A nanobody against a cyanobacterial methyltransferase

The target, a methyltransferase from Cyanophyceae: MTKTNEVVPNISLSSWDYISPGFEIVHPDSSFPNMIIGDLNNCYWSYLRREIPHNWYVDKDEPFIGFLNRDETHILYNTALKFAGKKALEIGCLRGWSACHLALGGVELDVIDPALAREDVYESVSTSLRLADVIDSVNLVAGYSPQKVEELAKQLQRKWSLIFIDGDHEAQAPLNDTIVCEPLAEDDALILFHDLTSPDVAQGLDYLKEKGWNTIIYQTMQIMGAAWRGNVEPVKHQPDPKVNWNLPKHLEGYSVSGL

The starting nanobody: QVQLVESGGGLVQAGGSLRLSCGASGTIFSKLILGWYRQASGKQRELVASINPEGFTVYADSVKGRFTISRDNAKNTVYLQMNSLKPEDTAVYYCKAILRRGGEYYRYWGQGTQVTVSS

The predicted pose of the binder on its target:
Amino acid sequence: MTKTNEVVPNISLSSWDYISPGFEIVHPDSSFPNMIIGDLNNCYWSYLRREIPHNWYVDKDEPFIGFLNRDETHILYNTALKFAGKKALEIGCLRGWSACHLALGGVELDVIDPALAREDVYESVSTSLRLADVIDSVNLVAGYSPQKVEELAKQLQRKWSLIFIDGDHEAQAPLNDTIVCEPLAEDDALILFHDLTSPDVAQGLDYLKEKGWNTIIYQTMQIMGAAWRGNVEPVKHQPDPKVNWNLPKHLEGYSVSGL
Amino acid sequence: QVQLVESGGGLVQAGGSLRLSCGASGTIFSKLILGWYRQASGKQRELVASINPEGFTVYADSVKGRFTISRDNAKNTVYLQMNSLKPEDTAVYYCKAILRRGGEYYRYWGQGTQVTVSS
Repeated sequence: MTKTNEVVPNISLSSWDYISPGFEIVHPDSSFPNMIIGDLNNCYWSYLRREIPHNWYVDKDEPFIGFLNRDETHILYNTALKFAGKKALEIGCLRGWSACHLALGGVELDVIDPALAREDVYESVSTSLRLADVIDSVNLVAGYSPQKVEELAKQLQRKWSLIFIDGDHEAQAPLNDTIVCEPLAEDDALILFHDLTSPDVAQGLDYLKEKGWNTIIYQTMQIMGAAWRGNVEPVKHQPDPKVNWNLPKHLEGYSVSGL
Repeated sequence: QVQLVESGGGLVQAGGSLRLSCGASGTIFSKLILGWYRQASGKQRELVASINPEGFTVYADSVKGRFTISRDNAKNTVYLQMNSLKPEDTAVYYCKAILRRGGEYYRYWGQGTQVTVSS
């Protein structure tokens, strides 16, 4: 645990790595040696708000492929802590960075991503999770959402208490993932979204709100959100007070944590 | 199937210039993330420069200020302008394209072009 929580010597933490009050912190950076701080010109995700003065983390060999920033990984980790010992699902994997933070929080995690069908991707993600000492709690599943989600649920006779939707961000894909996940959530459950700056991603949160789930927005660089039901409680996150946050028009009807 | 063909390599004196070109076919070029990588004899392949669909660029520290990546979407071509060349720039240079589709990154490589910088 302590070795996976240490700052990697070649990764600089700066004042732009905001920590919300009351959060527990992990630093599994040594498990992700290609993760570096990008300069302002090499940070790219479609929904990245480049005007926000926060660090961007990128893959040094493919620097237009990004990692969730620290504030967002702190939300993932602290949320996962509330679900320690429970079953969790992540749609989307990329480098395994988000999966690592969820697993460090103590969940039993299923991860679905079509890229895991590639041996080099599977090996790379597995290596990072092994270095972080969480590989035994993560089930890496190759396949396309939403169909693979239903297949896995039937195969394992499983519902999930925590679901992180971070797959395809375009058109109806986020909504379709959400529609399939909603009946597969436990009675006491929380569903997280990333990249809510996208109206397409927000369709999923809108759907859950219409179905009667409680909702909240986390004002972060790419905007995260949660929907929950039953006897669970989302983490309380205070937006970075040094930042002049705005909220995209499509999210104006949602409550924001800490405001 | 995306195919990438590099050209413009060769032998050049230190302090000189070369322009590499990479033509792409088999996809919508304007949506590609494009990059130049190099591999010197006995070394690992390393990123030299990359450019995304919006025109944002990144450079390895060793080439900043000397190399310029650019794209011409009308010609389906990405370029690497290499100025003030040093013997340390000697390598095989590879073009790479990344297409993001359906939540996945599809990666395509060219065959490489040799650049040799003599003192």

The site is mostly loop, centred on the target's Asp61, Glu62, Pro63, Phe64 and Ile65. The binder's CDR1 and CDR2 gather around Phe64, while CDR3 meets Glu62 and Ile65 and reaches Pro114 and Tyr144. All structures and binding effects here are computed rather than measured. Numbering is sequential along each chain, with no antibody scheme. Every change is in the binder, and the parent is the best design so far.

1. The first mutant has asparagine in place of Ser50 and threonine in place of Arg107; predicted binding is greatly diminished. In the parent, Ser50 touches the target's Phe64, and Arg107 forms a salt bridge with its Glu62, despite lying near its Arg95 and Arg118. Threonine cannot keep that bridge, but the mutant has no reliable pose, and either change could be responsible.

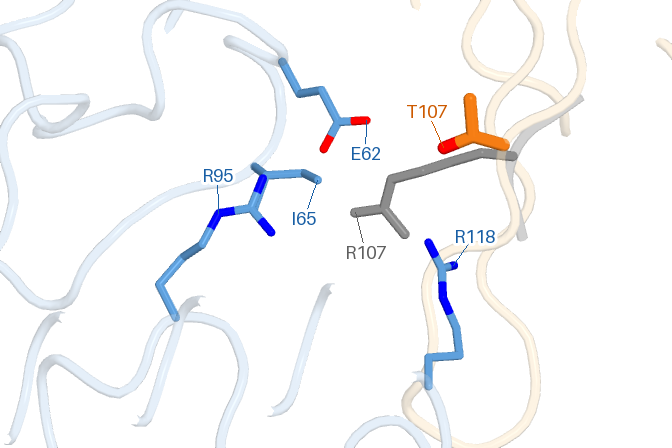
Threonine in place of Arg107, laid onto the parent's pose near Glu62, Arg95 and Arg118, with the old side chain gray, the new one orange and target residues blue. The close-ups each come from a single predicted structure, whose polar contacts are dashed; the text counts only contacts that most of the models share.

2. With tyrosine in place of Ile51 and valine in place of Tyr105, the computed outcome is strongly negative. Ile51 only grazes the target's Phe64, while Tyr105 rests on its Ile65. Valine may be too short to reach, or the new ring may disturb CDR2; no dependable complex emerges to tell us.

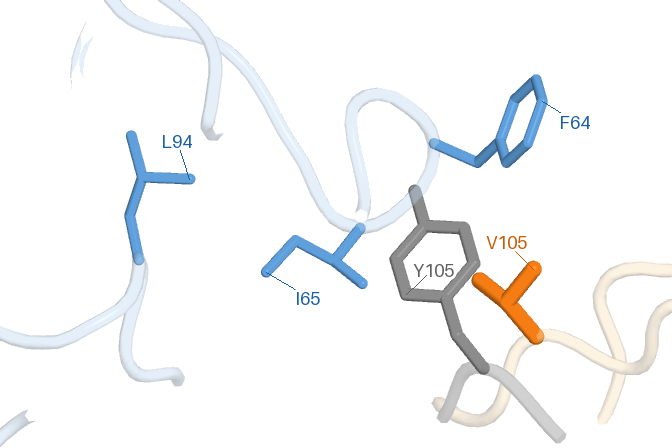
Valine in place of Tyr105, with the target's Phe64, Ile65 and Leu94.

3. The model says arginine in place of Phe56, with phenylalanine in place of Arg107, greatly weakens the interface. The binder gives up a ring against the target's Phe64 and a charge against its Glu62. Either loss might explain why it finds no settled position.

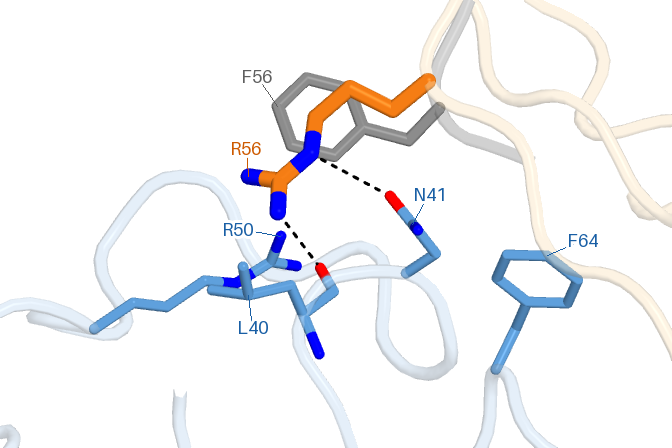
Arginine in place of Phe56, with the target's Asn41, Arg50 and Phe64.

4. Predicted binding with tyrosine in place of Asn52 and histidine in place of Ile98 worsens sharply. Asn52 lies against the target's Phe64, and Ile98 against its Glu62. Both replacements are rings that might crowd these contacts, though the pose is too uncertain to check.

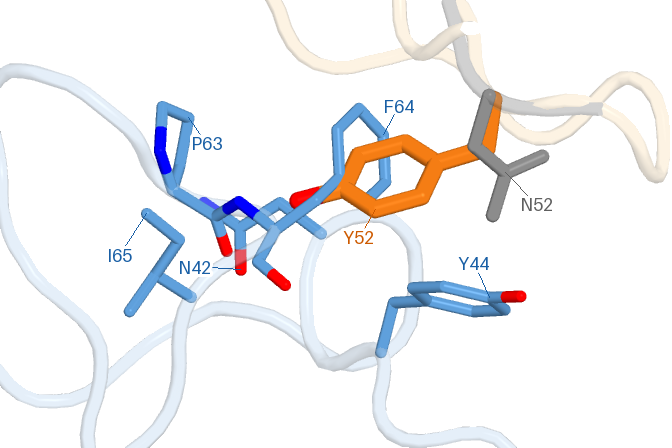
Tyrosine in place of Asn52, laid onto the parent's pose near Tyr44 and Phe64.

5. This mutant has aspartate in place of Ile33; predicted binding is much diminished. Ile33, in CDR1, offers a hydrocarbon surface to the target's Phe64. The mutant cannot be placed reliably, plausibly because a carboxylate is costly to bury against a nonpolar ring.

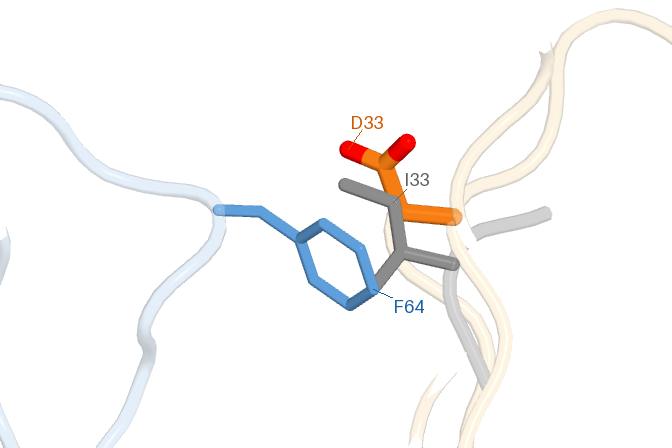
Aspartate in place of Ile33, with the target's Phe64.

6. For aspartate in place of Glu54, the computed outcome is strongly negative. Glu54, in CDR2, has no consistent contact with the target, and aspartate keeps the charge while being one carbon shorter. Yet the pose becomes uncertain. The contacts do not explain this.

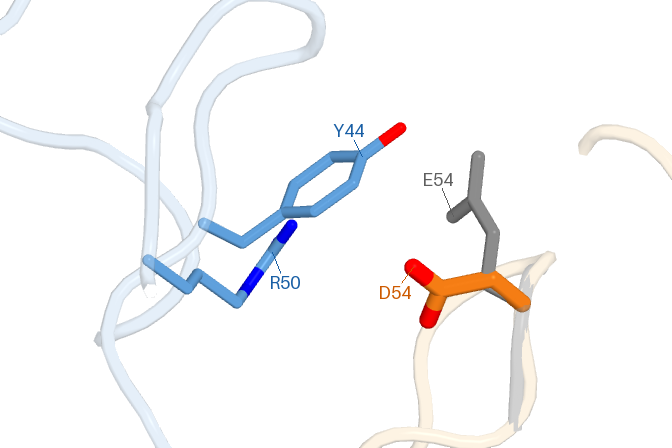
Aspartate in place of Glu54, laid onto the parent's pose near Tyr44 and Arg50.

7. Methionine in place of Asn52 and tryptophan in place of Tyr105, the model says, weaken the interface severely. Both enlarge side chains already touching the target, at Phe64 and Ile65 respectively. No convincing complex forms, so extra nonpolar bulk is evidently not enough.

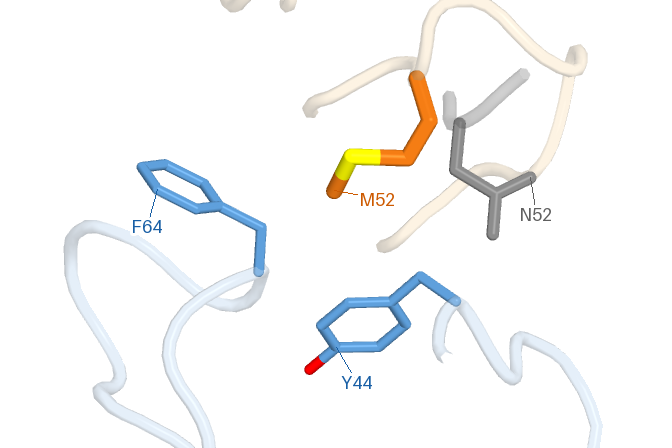
Methionine in place of Asn52, with the target's Tyr44 and Phe64.

8. With leucine in place of Ser50 and serine in place of Lys96, predicted binding worsens greatly. Leucine needs more room than serine beside the target's Phe64, and Lys96 takes with it a salt bridge to the target's Glu62. Either could account for the unresolved pose.

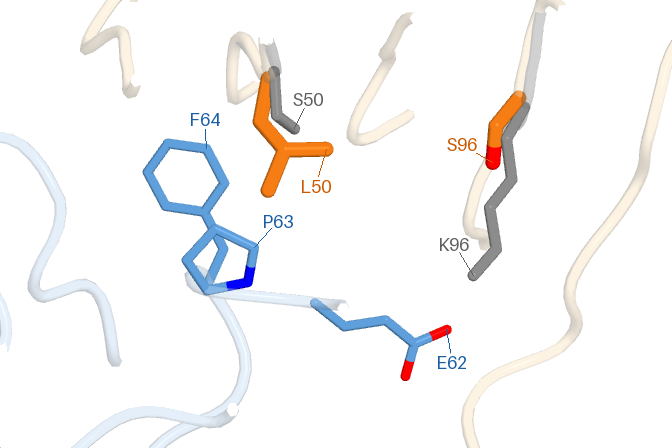
Leucine in place of Ser50 and serine in place of Lys96, laid onto the parent's pose near Glu62, Pro63 and Phe64.

9. Here the mutant has aspartate in place of Asn52; predicted binding is diminished. The new residue still touches the target's Phe64, but the pose shifts, and the binder's Phe56 picks up the target's Tyr44. Since the shape hardly changes, the likely cost is the added charge or the lost hydrogen-bond donor.

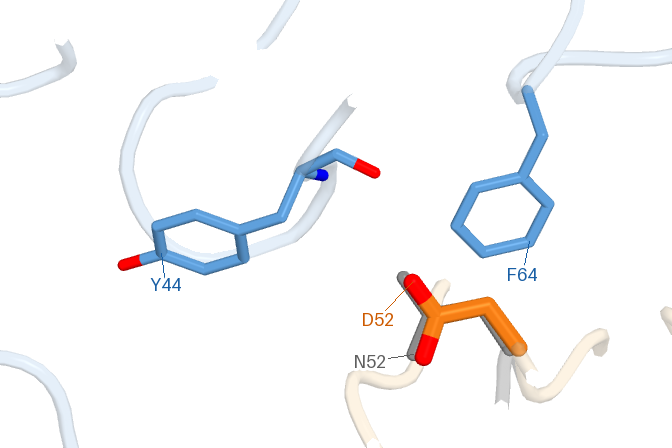
Aspartate in place of Asn52, with the target's Tyr44 and Phe64.

10. Valine in place of Ile51 and histidine in place of Arg107 give a strongly negative computed outcome, with no trustworthy pose. Ile51 hardly meets the target, whereas Arg107 pairs with its Glu62, a job poorly suited to the shorter, mostly neutral histidine. That makes Arg107 the suspect, but it is never changed alone.

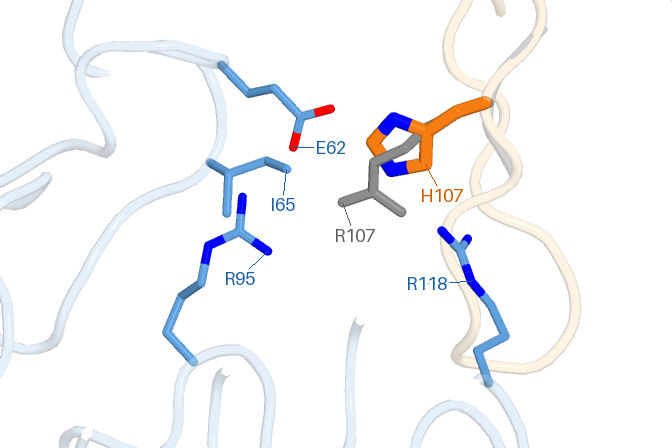
Histidine in place of Arg107, laid onto the parent's pose near Glu62, Arg95 and Arg118.

11. The model says methionine in place of Phe56, with glutamate in place of Tyr105, badly weakens the interface. The rings that meet the target's Phe64 and Ile65 both go, and glutamate may also be repelled by this acidic loop. The binder's placement is left in doubt.

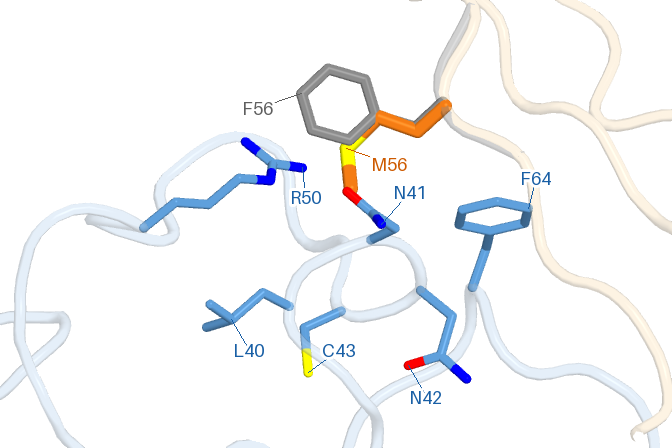
Methionine in place of Phe56, laid onto the parent's pose near Asn42, Arg50 and Phe64.

12. Predicted binding with glutamate in place of Phe56 and arginine in place of Tyr105 worsens steeply. Charged groups now replace both rings, probably a poor match for the target's nonpolar Phe64 and Ile65. Again there is no firm pose to inspect.

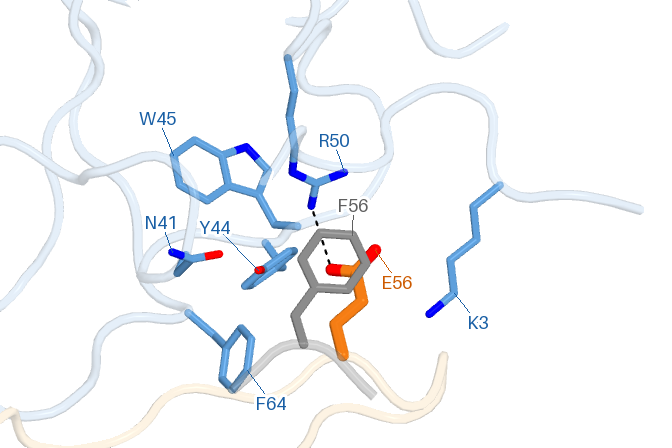
Glutamate in place of Phe56, with the target's Tyr44, Arg50 and Phe64.

13. This mutant carries tryptophan in place of Ile33 and serine in place of Tyr105; predicted binding is greatly diminished, and the pose is unreliable. Tryptophan may overfill the space beside the target's Phe64, while serine offers little to its Ile65. Large, small and charged replacements for Tyr105 all fare badly, though always alongside another change.

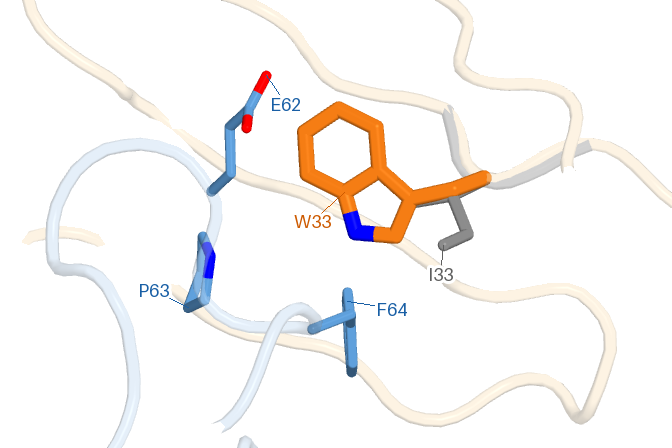
Tryptophan in place of Ile33, laid onto the parent's pose near Glu62, Pro63 and Phe64.

14. With phenylalanine in place of Val58 and glutamine in place of Gly102, the computed outcome is positive for binding. Val58 touches the target's Asn42, Pro63 and Phe64; the ring keeps Pro63 and Phe64 and trades Asn42 for Cys43. The binder's Asn52 gains a hydrogen bond to the backbone of the target's Tyr44, and Phe56 settles against that tyrosine. Position 102 only brushes the target's Asp168, before and after. Better filling by the ring is the likelier cause, but the changes are not tested apart. Both carry forward into the new parent.

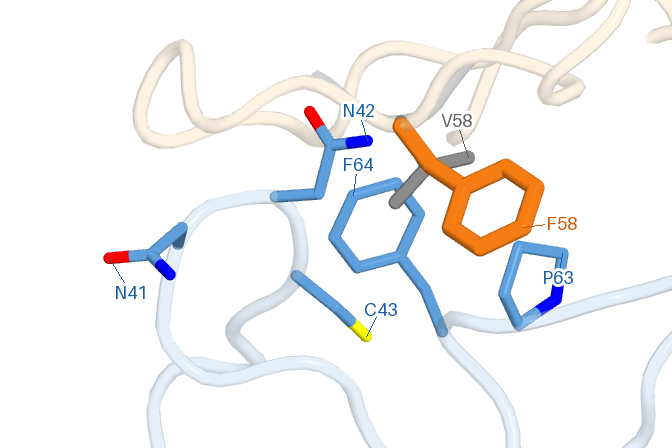
Phenylalanine in place of Val58, with the target's Asn42, Cys43, Pro63 and Phe64.

15. The model says arginine in place of Lys96 strengthens the interface. Arginine keeps the salt bridge to the target's Glu62 and also lies against that residue, probably helped by its broad, flat guanidinium group. The binder's Ile33 and Asn52 gain contact with the target's Tyr44, and Phe56 with its Ser46. Meanwhile Ser50 and Asn52 leave the target's Phe64, and Phe58 leaves its Cys43. The change is kept.

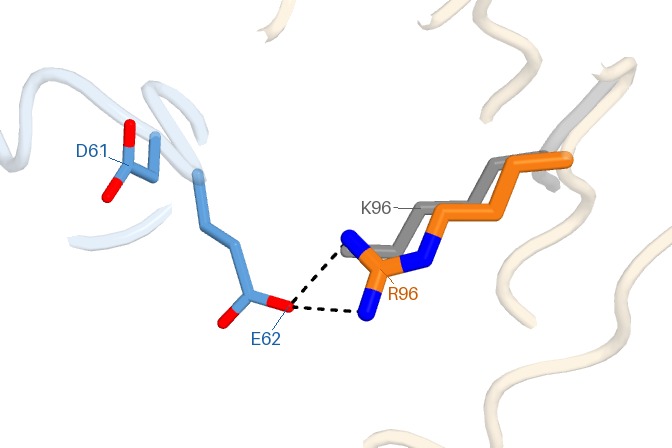
Arginine in place of Lys96, with the target's Asp61 and Glu62.

The best design therefore carries Phe58, Arg96 and Gln102. It is predicted to bind far better than the start, with moderate confidence in its interface.

Its sequence: QVQLVESGGGLVQAGGSLRLSCGASGTIFSKLILGWYRQASGKQRELVASINPEGFTFYADSVKGRFTISRDNAKNTVYLQMNSLKPEDTAVYYCRAILRRQGEYYRYWGQGTQVTVSS

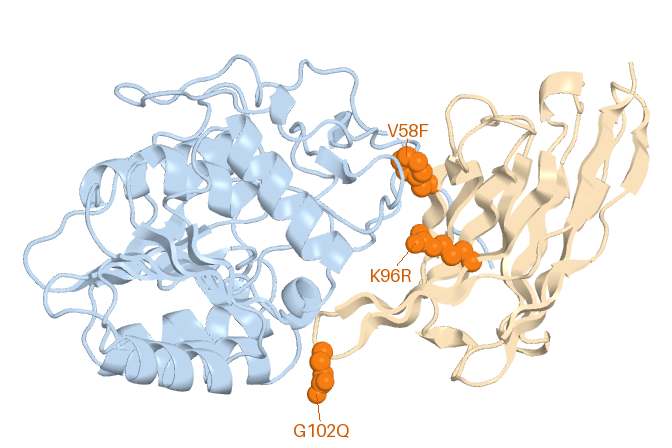
The final complex, with the target pale blue, the binder pale orange and the side chains that differ from the start as orange spheres.

So what does this target want? The predictions favor nonpolar side chains around its Pro63, Phe64 and Tyr44. In the final model, the binder's Ile33, Ile98 and Tyr105 cover Phe64, Leu47 and Phe58 meet Pro63, and Ile33 and Phe56 meet Tyr44. Phe58 also reaches the target's Ile36 and Asn42.

They also favor long, positive side chains facing the target's Glu62, supplied by Arg96 and Arg107, and a neutral amide at binder position 52 to bond with the Tyr44 backbone. Around the rim, the binder's Lys64 and Arg100 pair with the target's Asp39 and Glu170. Its Tyr37, Glu54, Tyr59 and Glu104 hydrogen-bond to the target's Asp61, Ser46, Asn42 and Tyr144, respectively.

The predictions argue most directly against aspartate at binder positions 33, 52 and 54. Less certainly, because those changes come in pairs, they argue against replacing Phe56 or Tyr105, or removing the positive charge at 96 or 107.